The starting design is a 73-residue minibinder set against a WG repeat protein from Chromatiaceae.

Target sequence, possibly a single domain of the protein: MTRCSLLTLSLWSAFTGAAGFPLSCVDVARGTEAELASHRDCAALKGEDLMLAPTQLRQMRFEIQGLAAVWVTGQWYYVRPTGESLPVVTLDNGPDPFAEGLVRSPRQGRIAYVDAQFREVIAPRYDWGWPFARGRALVCRGCRPIQDGEHTRLSGGRWGWIDRQGREVVPVRLSETQARAR

Starting binder: MEEEEYYVAKSPARLKNKLKLILAENGLDESDGIEKIFIGDDKIIYKLNGKKIILIGDVKYDPRYLDPTVRVR

Predicted complex (target, then binder):
Amino acid sequence: MTRCSLLTLSLWSAFTGAAGFPLSCVDVARGTEAELASHRDCAALKGEDLMLAPTQLRQMRFEIQGLAAVWVTGQWYYVRPTGESLPVVTLDNGPDPFAEGLVRSPRQGRIAYVDAQFREVIAPRYDWGWPFARGRALVCRGCRPIQDGEHTRLSGGRWGWIDRQGREVVPVRLSETQARAR
Amino acid sequence: MEEEEYYVAKSPARLKNKLKLILAENGLDESDGIEKIFIGDDKIIYKLNGKKIILIGDVKYDPRYLDPTVRVR
């Protein structure tokens, strides 16, 4: 008999690199700024929680306001030296940069604004929000992604502006064109 | 026509970084012998899983897009 043990061992070995951290990741390579590096056997997801291999955590550079950035299974994370992580949206194929002290973190289809200490400064009330500039962020509810050539833009919804405390300085009731004119 | 997937990056330097993200999503890295079709300053084309992967690095900023770095021509 071929023995189920051969099958199970082969399948198990083929699907994982290391027992505890089978997922690949991408982070910033040492030396050259903007260069990314790929790592196998780097991470695991337990539910929504990112777990980094200890060897990976030790080799990262924590130069983004004391944080490092890592890409795992389609999601950018900022990571503390302790291993605590924050998912952030993607901007220009990288992790959302801090804008006026805040980054955008996805929460079940909505956007929270979070500071460098991972404190949730603005709760996730909007389906999308742009980075803060000049004390305000453009936000929407009911906006949906649509394909536009090789890019994705938002269509529809009600739009407005929030301040850095999350107060609607322009109520989220306008079309995108109207809101952008304010 | 072969299946094509298009991706944009902020600059030519960022095209290689975008490729690494795409490969990682497919459980691969650059050591896996990926077929190179075209390598230029503002465009890179690979073949992966029977598809052309076309990376375009012509950068402009357009705030209408979720990734506002857009191809201008």

All structures and binding outcomes here are computed, and none is measured.

The binder's first helix lays Leu21 against target Val26, Leu36, Trp71 and Trp76. In a binder loop, Leu66 rests on target Trp128, Trp130, Thr152 and Leu154. Binder Val8, Lys10, Lys18 and Asp67 hydrogen-bond to the target loop carrying Asp92 and Asn93, while binder Asp29 and Asp32 form salt bridges with target Arg40. Each step makes substitutions in the best binder so far, the incumbent, and is compared with it.

## Step 1: Lys10 and Asp67

With methionine in place of Lys10 and glutamate in place of Asp67, the design ranks far worse. Both original residues hydrogen-bond to target Asp92. The variant cannot be placed reliably, so disruption there is only an inference.

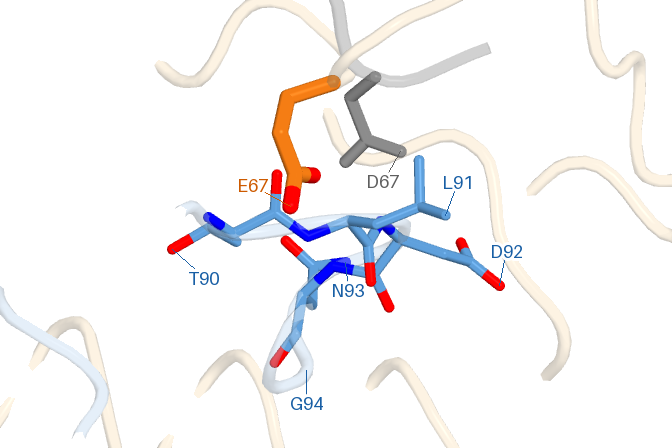
Glutamate in place of Asp67, overlaid on the earlier pose near target Asp92 and Asn93, with the old side chain gray, the new one orange and target residues blue. Each close-up shows one of several predicted models, with close polar atoms joined by dashes; the discussion ignores those that don't recur across predictions.

## Step 2: Glu2 and Leu66

Threonine in place of Glu2 and isoleucine in place of Leu66 are together predicted to be neutral, and the incumbent stays. Position 2 makes no lasting contact, and isoleucine keeps leucine's packing and its backbone hydrogen bond to target Thr152. That patch apparently accepts either isomer.

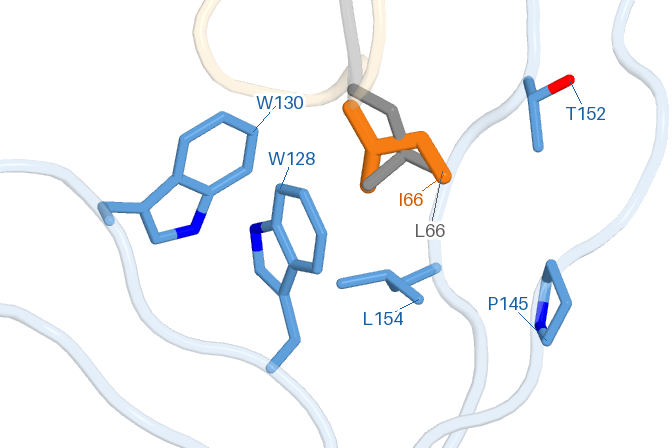
Isoleucine in place of Leu66, beside target Trp128, Trp130, Thr152 and Leu154.

## Step 3: Leu21 and Asp32

Alanine in place of Leu21, with asparagine in place of Asp32, is predicted to be strongly deleterious. No dependable pose emerges. Alanine probably underfills leucine's hydrophobic site, and asparagine lacks the charge that pairs with target Arg40; either could matter.

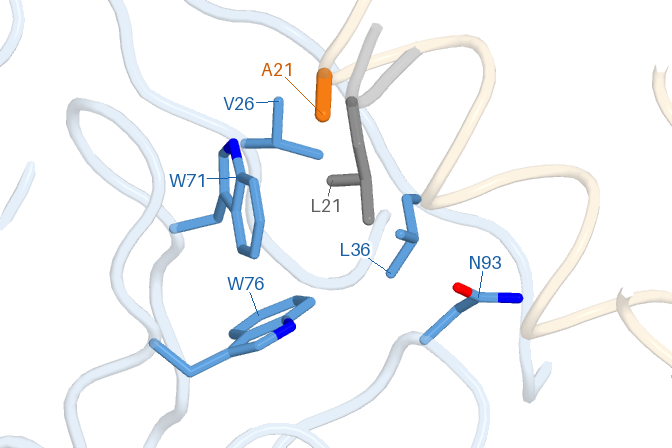
Alanine in place of Leu21, overlaid on the earlier pose among target Val26, Leu36, Trp71 and Trp76.

## Step 4: Tyr6, Leu21 and Leu66

A variant with histidine in place of Tyr6, serine in place of Leu21 and valine in place of Leu66 ranks far worse. Its placement is uncertain. Shrinking both leucines plausibly weakens both hydrophobic contacts, and Tyr6's packing against target Glu150 may also be missed.

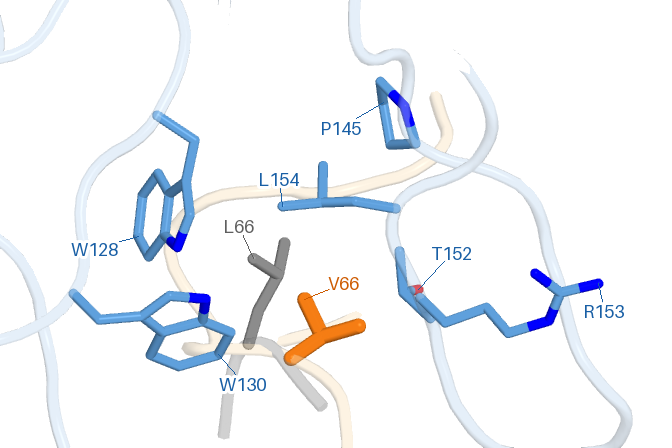
Valine in place of Leu66, near target Trp128, Trp130 and Leu154.

## Step 5: Leu21 and Thr69

Valine in place of Leu21 and serine in place of Thr69 give a design predicted to bind much worse. It has no convincing pose. Since Thr69 has no stable target contact, the likelier cause is valine, which is shorter than leucine and less suited to a helix.

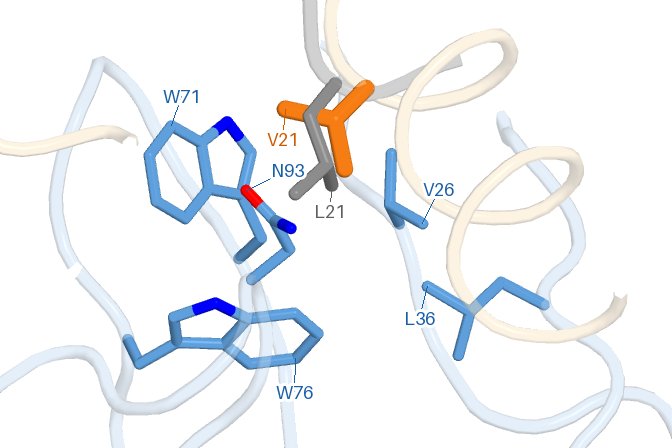
Valine in place of Leu21, near target Val26, Leu36, Trp71 and Trp76.

## Step 6: Lys10, Lys20 and Leu21

Tryptophan in place of Lys10, asparagine in place of Lys20 and alanine in place of Leu21 together rank far worse. In the incumbent, the lysines lie against target Asp92 and Leu36, respectively. The new contacts cannot be read reliably, but the result fits a need for leucine at 21.

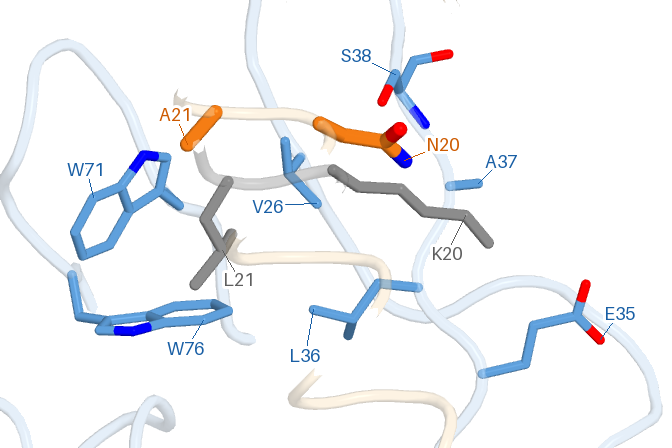
Alanine in place of Leu21 and asparagine in place of Lys20, overlaid on the earlier pose near target Glu35, Leu36 and Trp71.

## Step 7: Leu21 and Asp67

Putting proline in place of Leu21 and serine in place of Asp67 is predicted to be highly deleterious. The binding mode is unresolved. Proline may distort the helix as well as remove leucine's packing, and serine may not reproduce aspartate's hydrogen bond to the target Asp92 backbone.

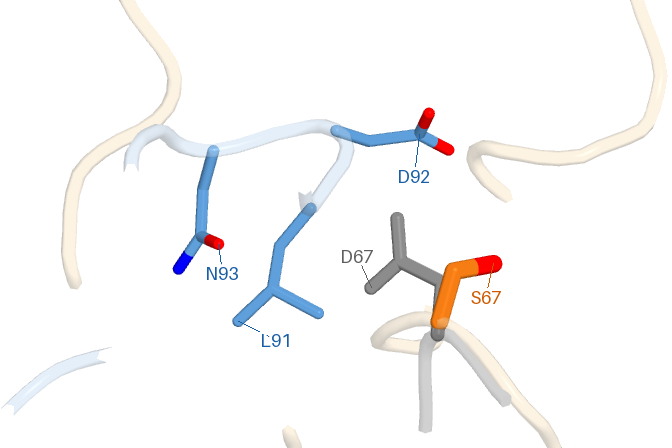
Serine in place of Asp67, near target Leu91, Asp92 and Asn93.

## Step 8: Ala13, Lys18 and Tyr61

With isoleucine in place of Ala13, arginine in place of Lys18 and tryptophan in place of Tyr61, the design ranks far better and becomes the incumbent. Ile13 reaches target Ala34 and Trp61 reaches target Leu91, where their smaller predecessors had no persistent contact. Arg18 keeps the hydrogen bond to target Asn93. Elsewhere, binder Arg14 gains a hydrogen bond to the target Asp92 backbone, and binder Val59 meets target His151. Broader packing may help, though no substitution can be credited alone.

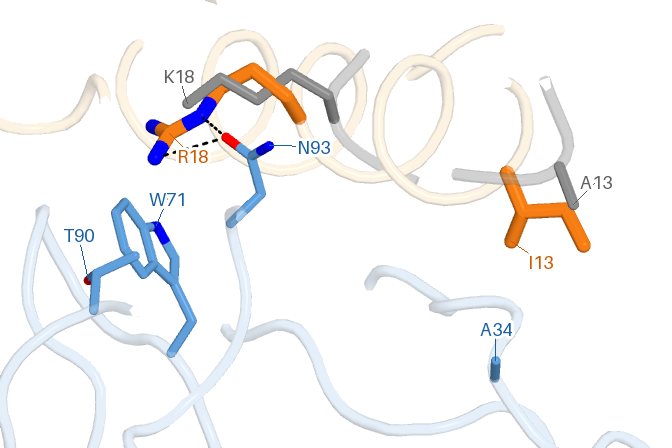
Arginine in place of Lys18 and isoleucine in place of Ala13, with target Ala34, Trp71, Thr90 and Asn93.

## Step 9: Arg14 and Leu21

Tyrosine in place of Arg14, with phenylalanine in place of Leu21, ranks far worse. No trustworthy pose results. Tyrosine cannot keep arginine's salt bridge to target Asp92, and phenylalanine may be too bulky for leucine's site.

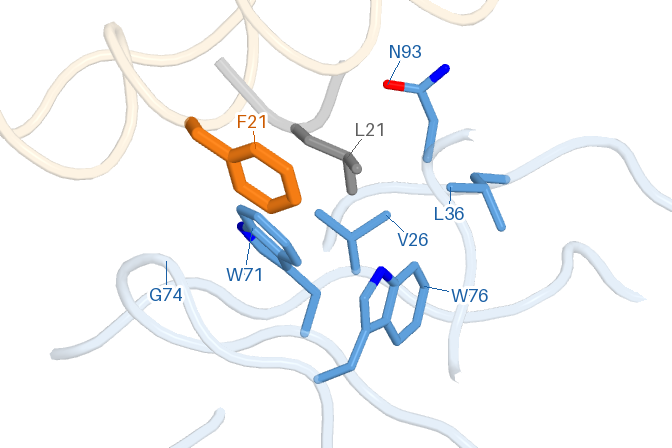
Phenylalanine in place of Leu21, overlaid on the earlier pose among target Val26, Leu36, Trp71 and Trp76.

## Step 10: Pro63 and Pro68

Glutamate in place of Pro63 and valine in place of Pro68 are predicted to be beneficial together, and both carry forward. Position 63 trades a backbone hydrogen bond to target Arg180 for a salt bridge. Val68 packs against target Thr152, whereas proline only grazed target Asn93. These gains seem to outweigh binder Tyr65 losing its hydrogen bond to target Asp148 and its packing against target Arg153.

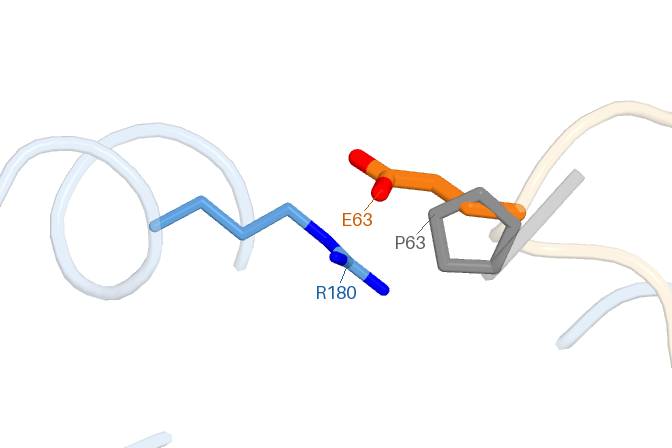
Glutamate in place of Pro63, beside target Arg180.

## Step 11: Ile56 and Arg64

A design with serine in place of Ile56 and glutamine in place of Arg64 is predicted to bind much worse. The original residues lean on target Glu150 and Arg180, respectively, and the variant has no reliable pose. A small polar serine may cost packing or unsettle its strand, but the two effects are not separated.

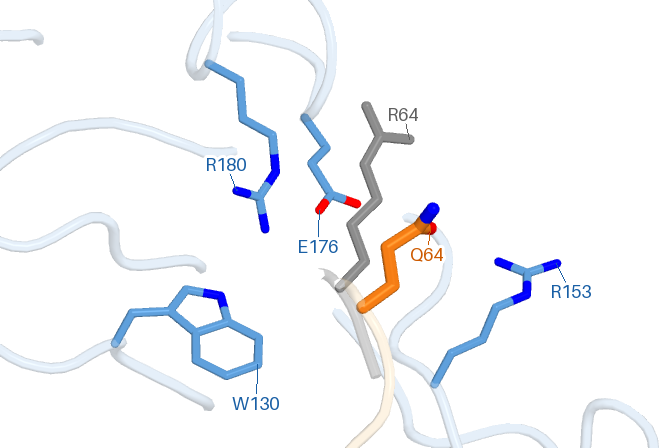
Glutamine in place of Arg64, near target Trp130, Glu176 and Arg180.

## Step 12: Val59 and Thr69

Glutamate in place of Val59, with proline in place of Thr69, ranks better and gives the new incumbent. Position 59 gives up its contact with target His151, and position 69 still only brushes target Thr152. Binder Trp61 now meets target Asp92 and His151, while binder Glu63 loses its salt bridge. These contacts do not clearly explain the gain; proline may stiffen the loop.

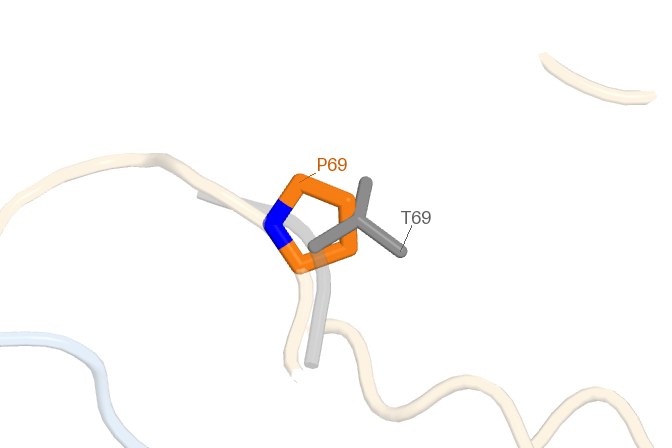
Proline in place of Thr69, with no target residue near enough to draw.

## Step 13: Phe38 and Arg64

With glutamate in place of Phe38 and asparagine in place of Arg64, the ranking is essentially unchanged, and neither is kept. Position 38 lies off the interface. Asn64 replaces a like-charge approach to target Arg180 with a hydrogen bond, to no evident net benefit.

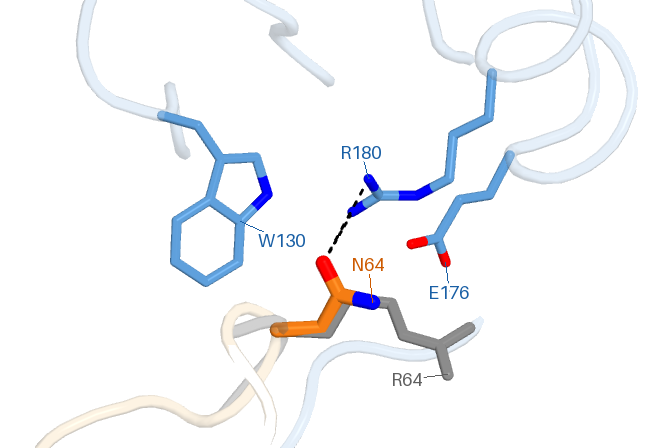
Asparagine in place of Arg64, near target Trp130, Glu176 and Arg180.

## Step 14: Arg18 and Tyr65

Tryptophan in place of Arg18, combined with histidine in place of Tyr65, is predicted to be deleterious. Trp18 touches target Asn93 but loses the hydrogen bond. His65 hydrogen-bonds to target Asp148 and His151, yet lacks tyrosine's packing against target Asp148 and Arg153. Either loss could contribute.

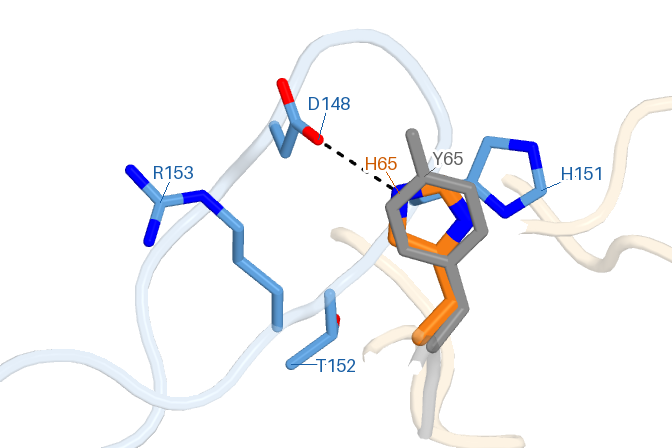
Histidine in place of Tyr65, beside target Asp148, His151 and Arg153.

## Step 15: Ala9, Asp32 and Asp67

Asparagine in place of Ala9, alanine in place of Asp32 and glutamine in place of Asp67 together rank far worse. Position 9 remains marginal, but Ala32 loses the salt bridge to target Arg40, and Gln67 loses the hydrogen bonds to the target backbone at Asp92 and Asn93. Removing these polar anchors probably explains the drop.

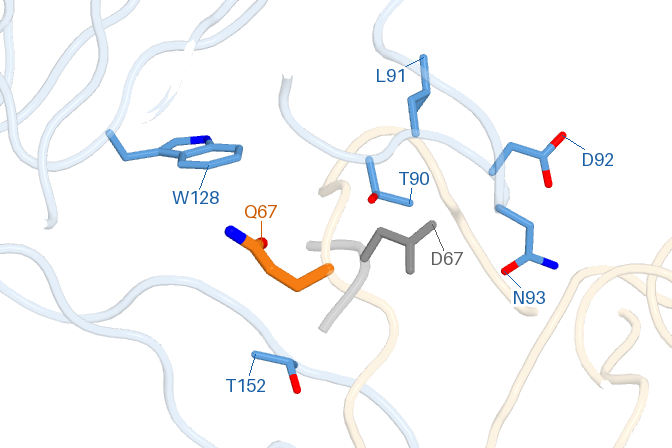
Glutamine in place of Asp67, near target Thr90, Asp92 and Asn93.

## Step 16: Arg14 and Asp29

With tyrosine in place of Arg14 and glutamate in place of Asp29, the design is predicted to bind worse. Glu29 preserves the salt bridge to target Arg40. Tyr14 still touches target Asp92 but loses arginine's salt bridge and hydrogen bond, making it the likelier cause. Because a pose survives here, Phe21 probably contributes to the larger drop in step 9.

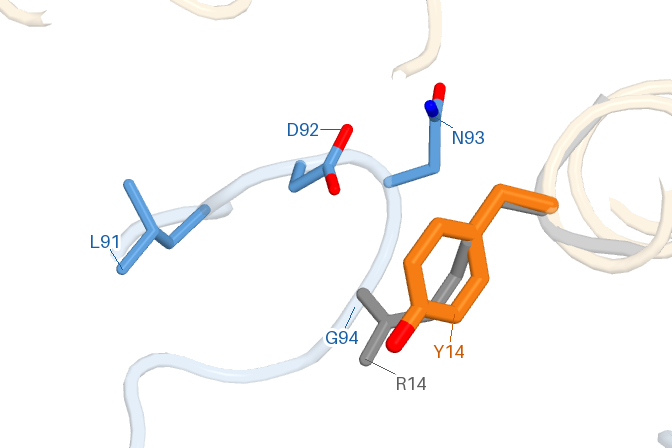
Tyrosine in place of Arg14, beside target Asp92 and Asn93.

## Step 17: Asp58, Trp61 and Leu66

Serine in place of Asp58 and tyrosine in place of both Trp61 and Leu66 make a design that ranks worse. Ser58 loses a hydrogen bond to target His151, and Tyr61 only skims the target. Tyr66 keeps the backbone hydrogen bond but contacts target Pro145 instead of Trp130. Each change could loosen the fit.

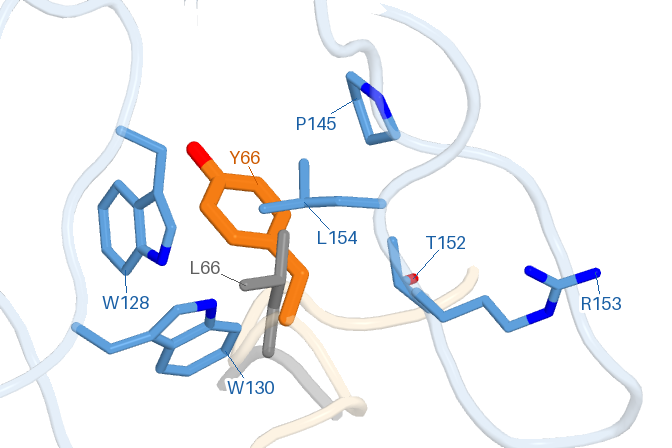
Tyrosine in place of Leu66, among target Trp128, Trp130, Pro145 and Leu154.

## Step 18: Arg18 and Arg64

Lysine in place of Arg18, with asparagine in place of Arg64, is predicted to be strongly deleterious. Asn64 hydrogen-bonds to target Arg180 as in the neutral step 13, which points toward position 18. Lysine keeps arginine's contacts with target Asn93, although binder Val8 loses its backbone hydrogen bond there. The contacts do not fully explain so large a drop.

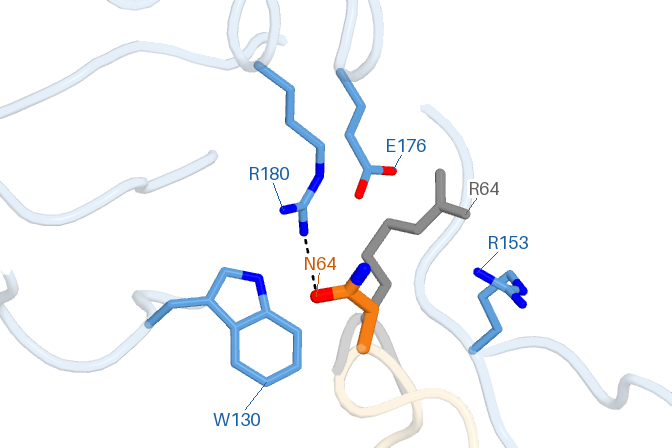
Asparagine in place of Arg64, near target Trp130, Arg153, Glu176 and Arg180.

## What the predictions favor

The best design is the incumbent from step 12, which ranks far better than the start. It carries Ile13, Arg18, Glu59, Trp61, Glu63, Val68 and Pro69.

Final binder: MEEEEYYVAKSPIRLKNRLKLILAENGLDESDGIEKIFIGDDKIIYKLNGKKIILIGDEKWDERYLDVPVRVR

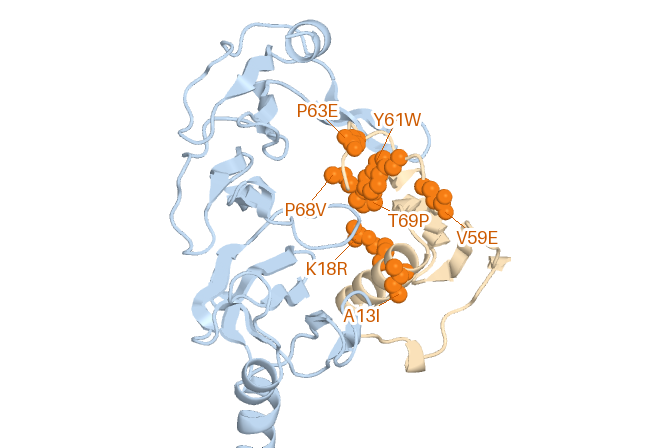
The final complex, with the target pale blue, the binder pale orange and side chains that differ from the start as orange spheres.

The predictions favor medium-sized aliphatic side chains on the target's two tryptophan-lined patches: leucine at binder position 21, and leucine or isoleucine at 66. Every variant with a smaller, polar, proline or aromatic residue at 21 ranks far worse, though each has other substitutions too. Additional packing from Ile13, Trp61 and Val68, and a proline at 69, appear in favored combinations.

The target's Asp92 and Asn93 loop appears to want polar partners, with arginine at binder positions 14 and 18 and aspartate at 67. The favored designs also keep acidic residues at 29 and 32 facing target Arg40, and Ile56, Asp58 and Tyr65 along the target stretch from Asp148 to Arg153. Binder positions 2 and 38 look tolerant, as does 64 toward asparagine. The predictions argue against replacing Leu21 or Asp67, putting aromatics at 14 or 18, or assuming that lysine can stand in for Arg18.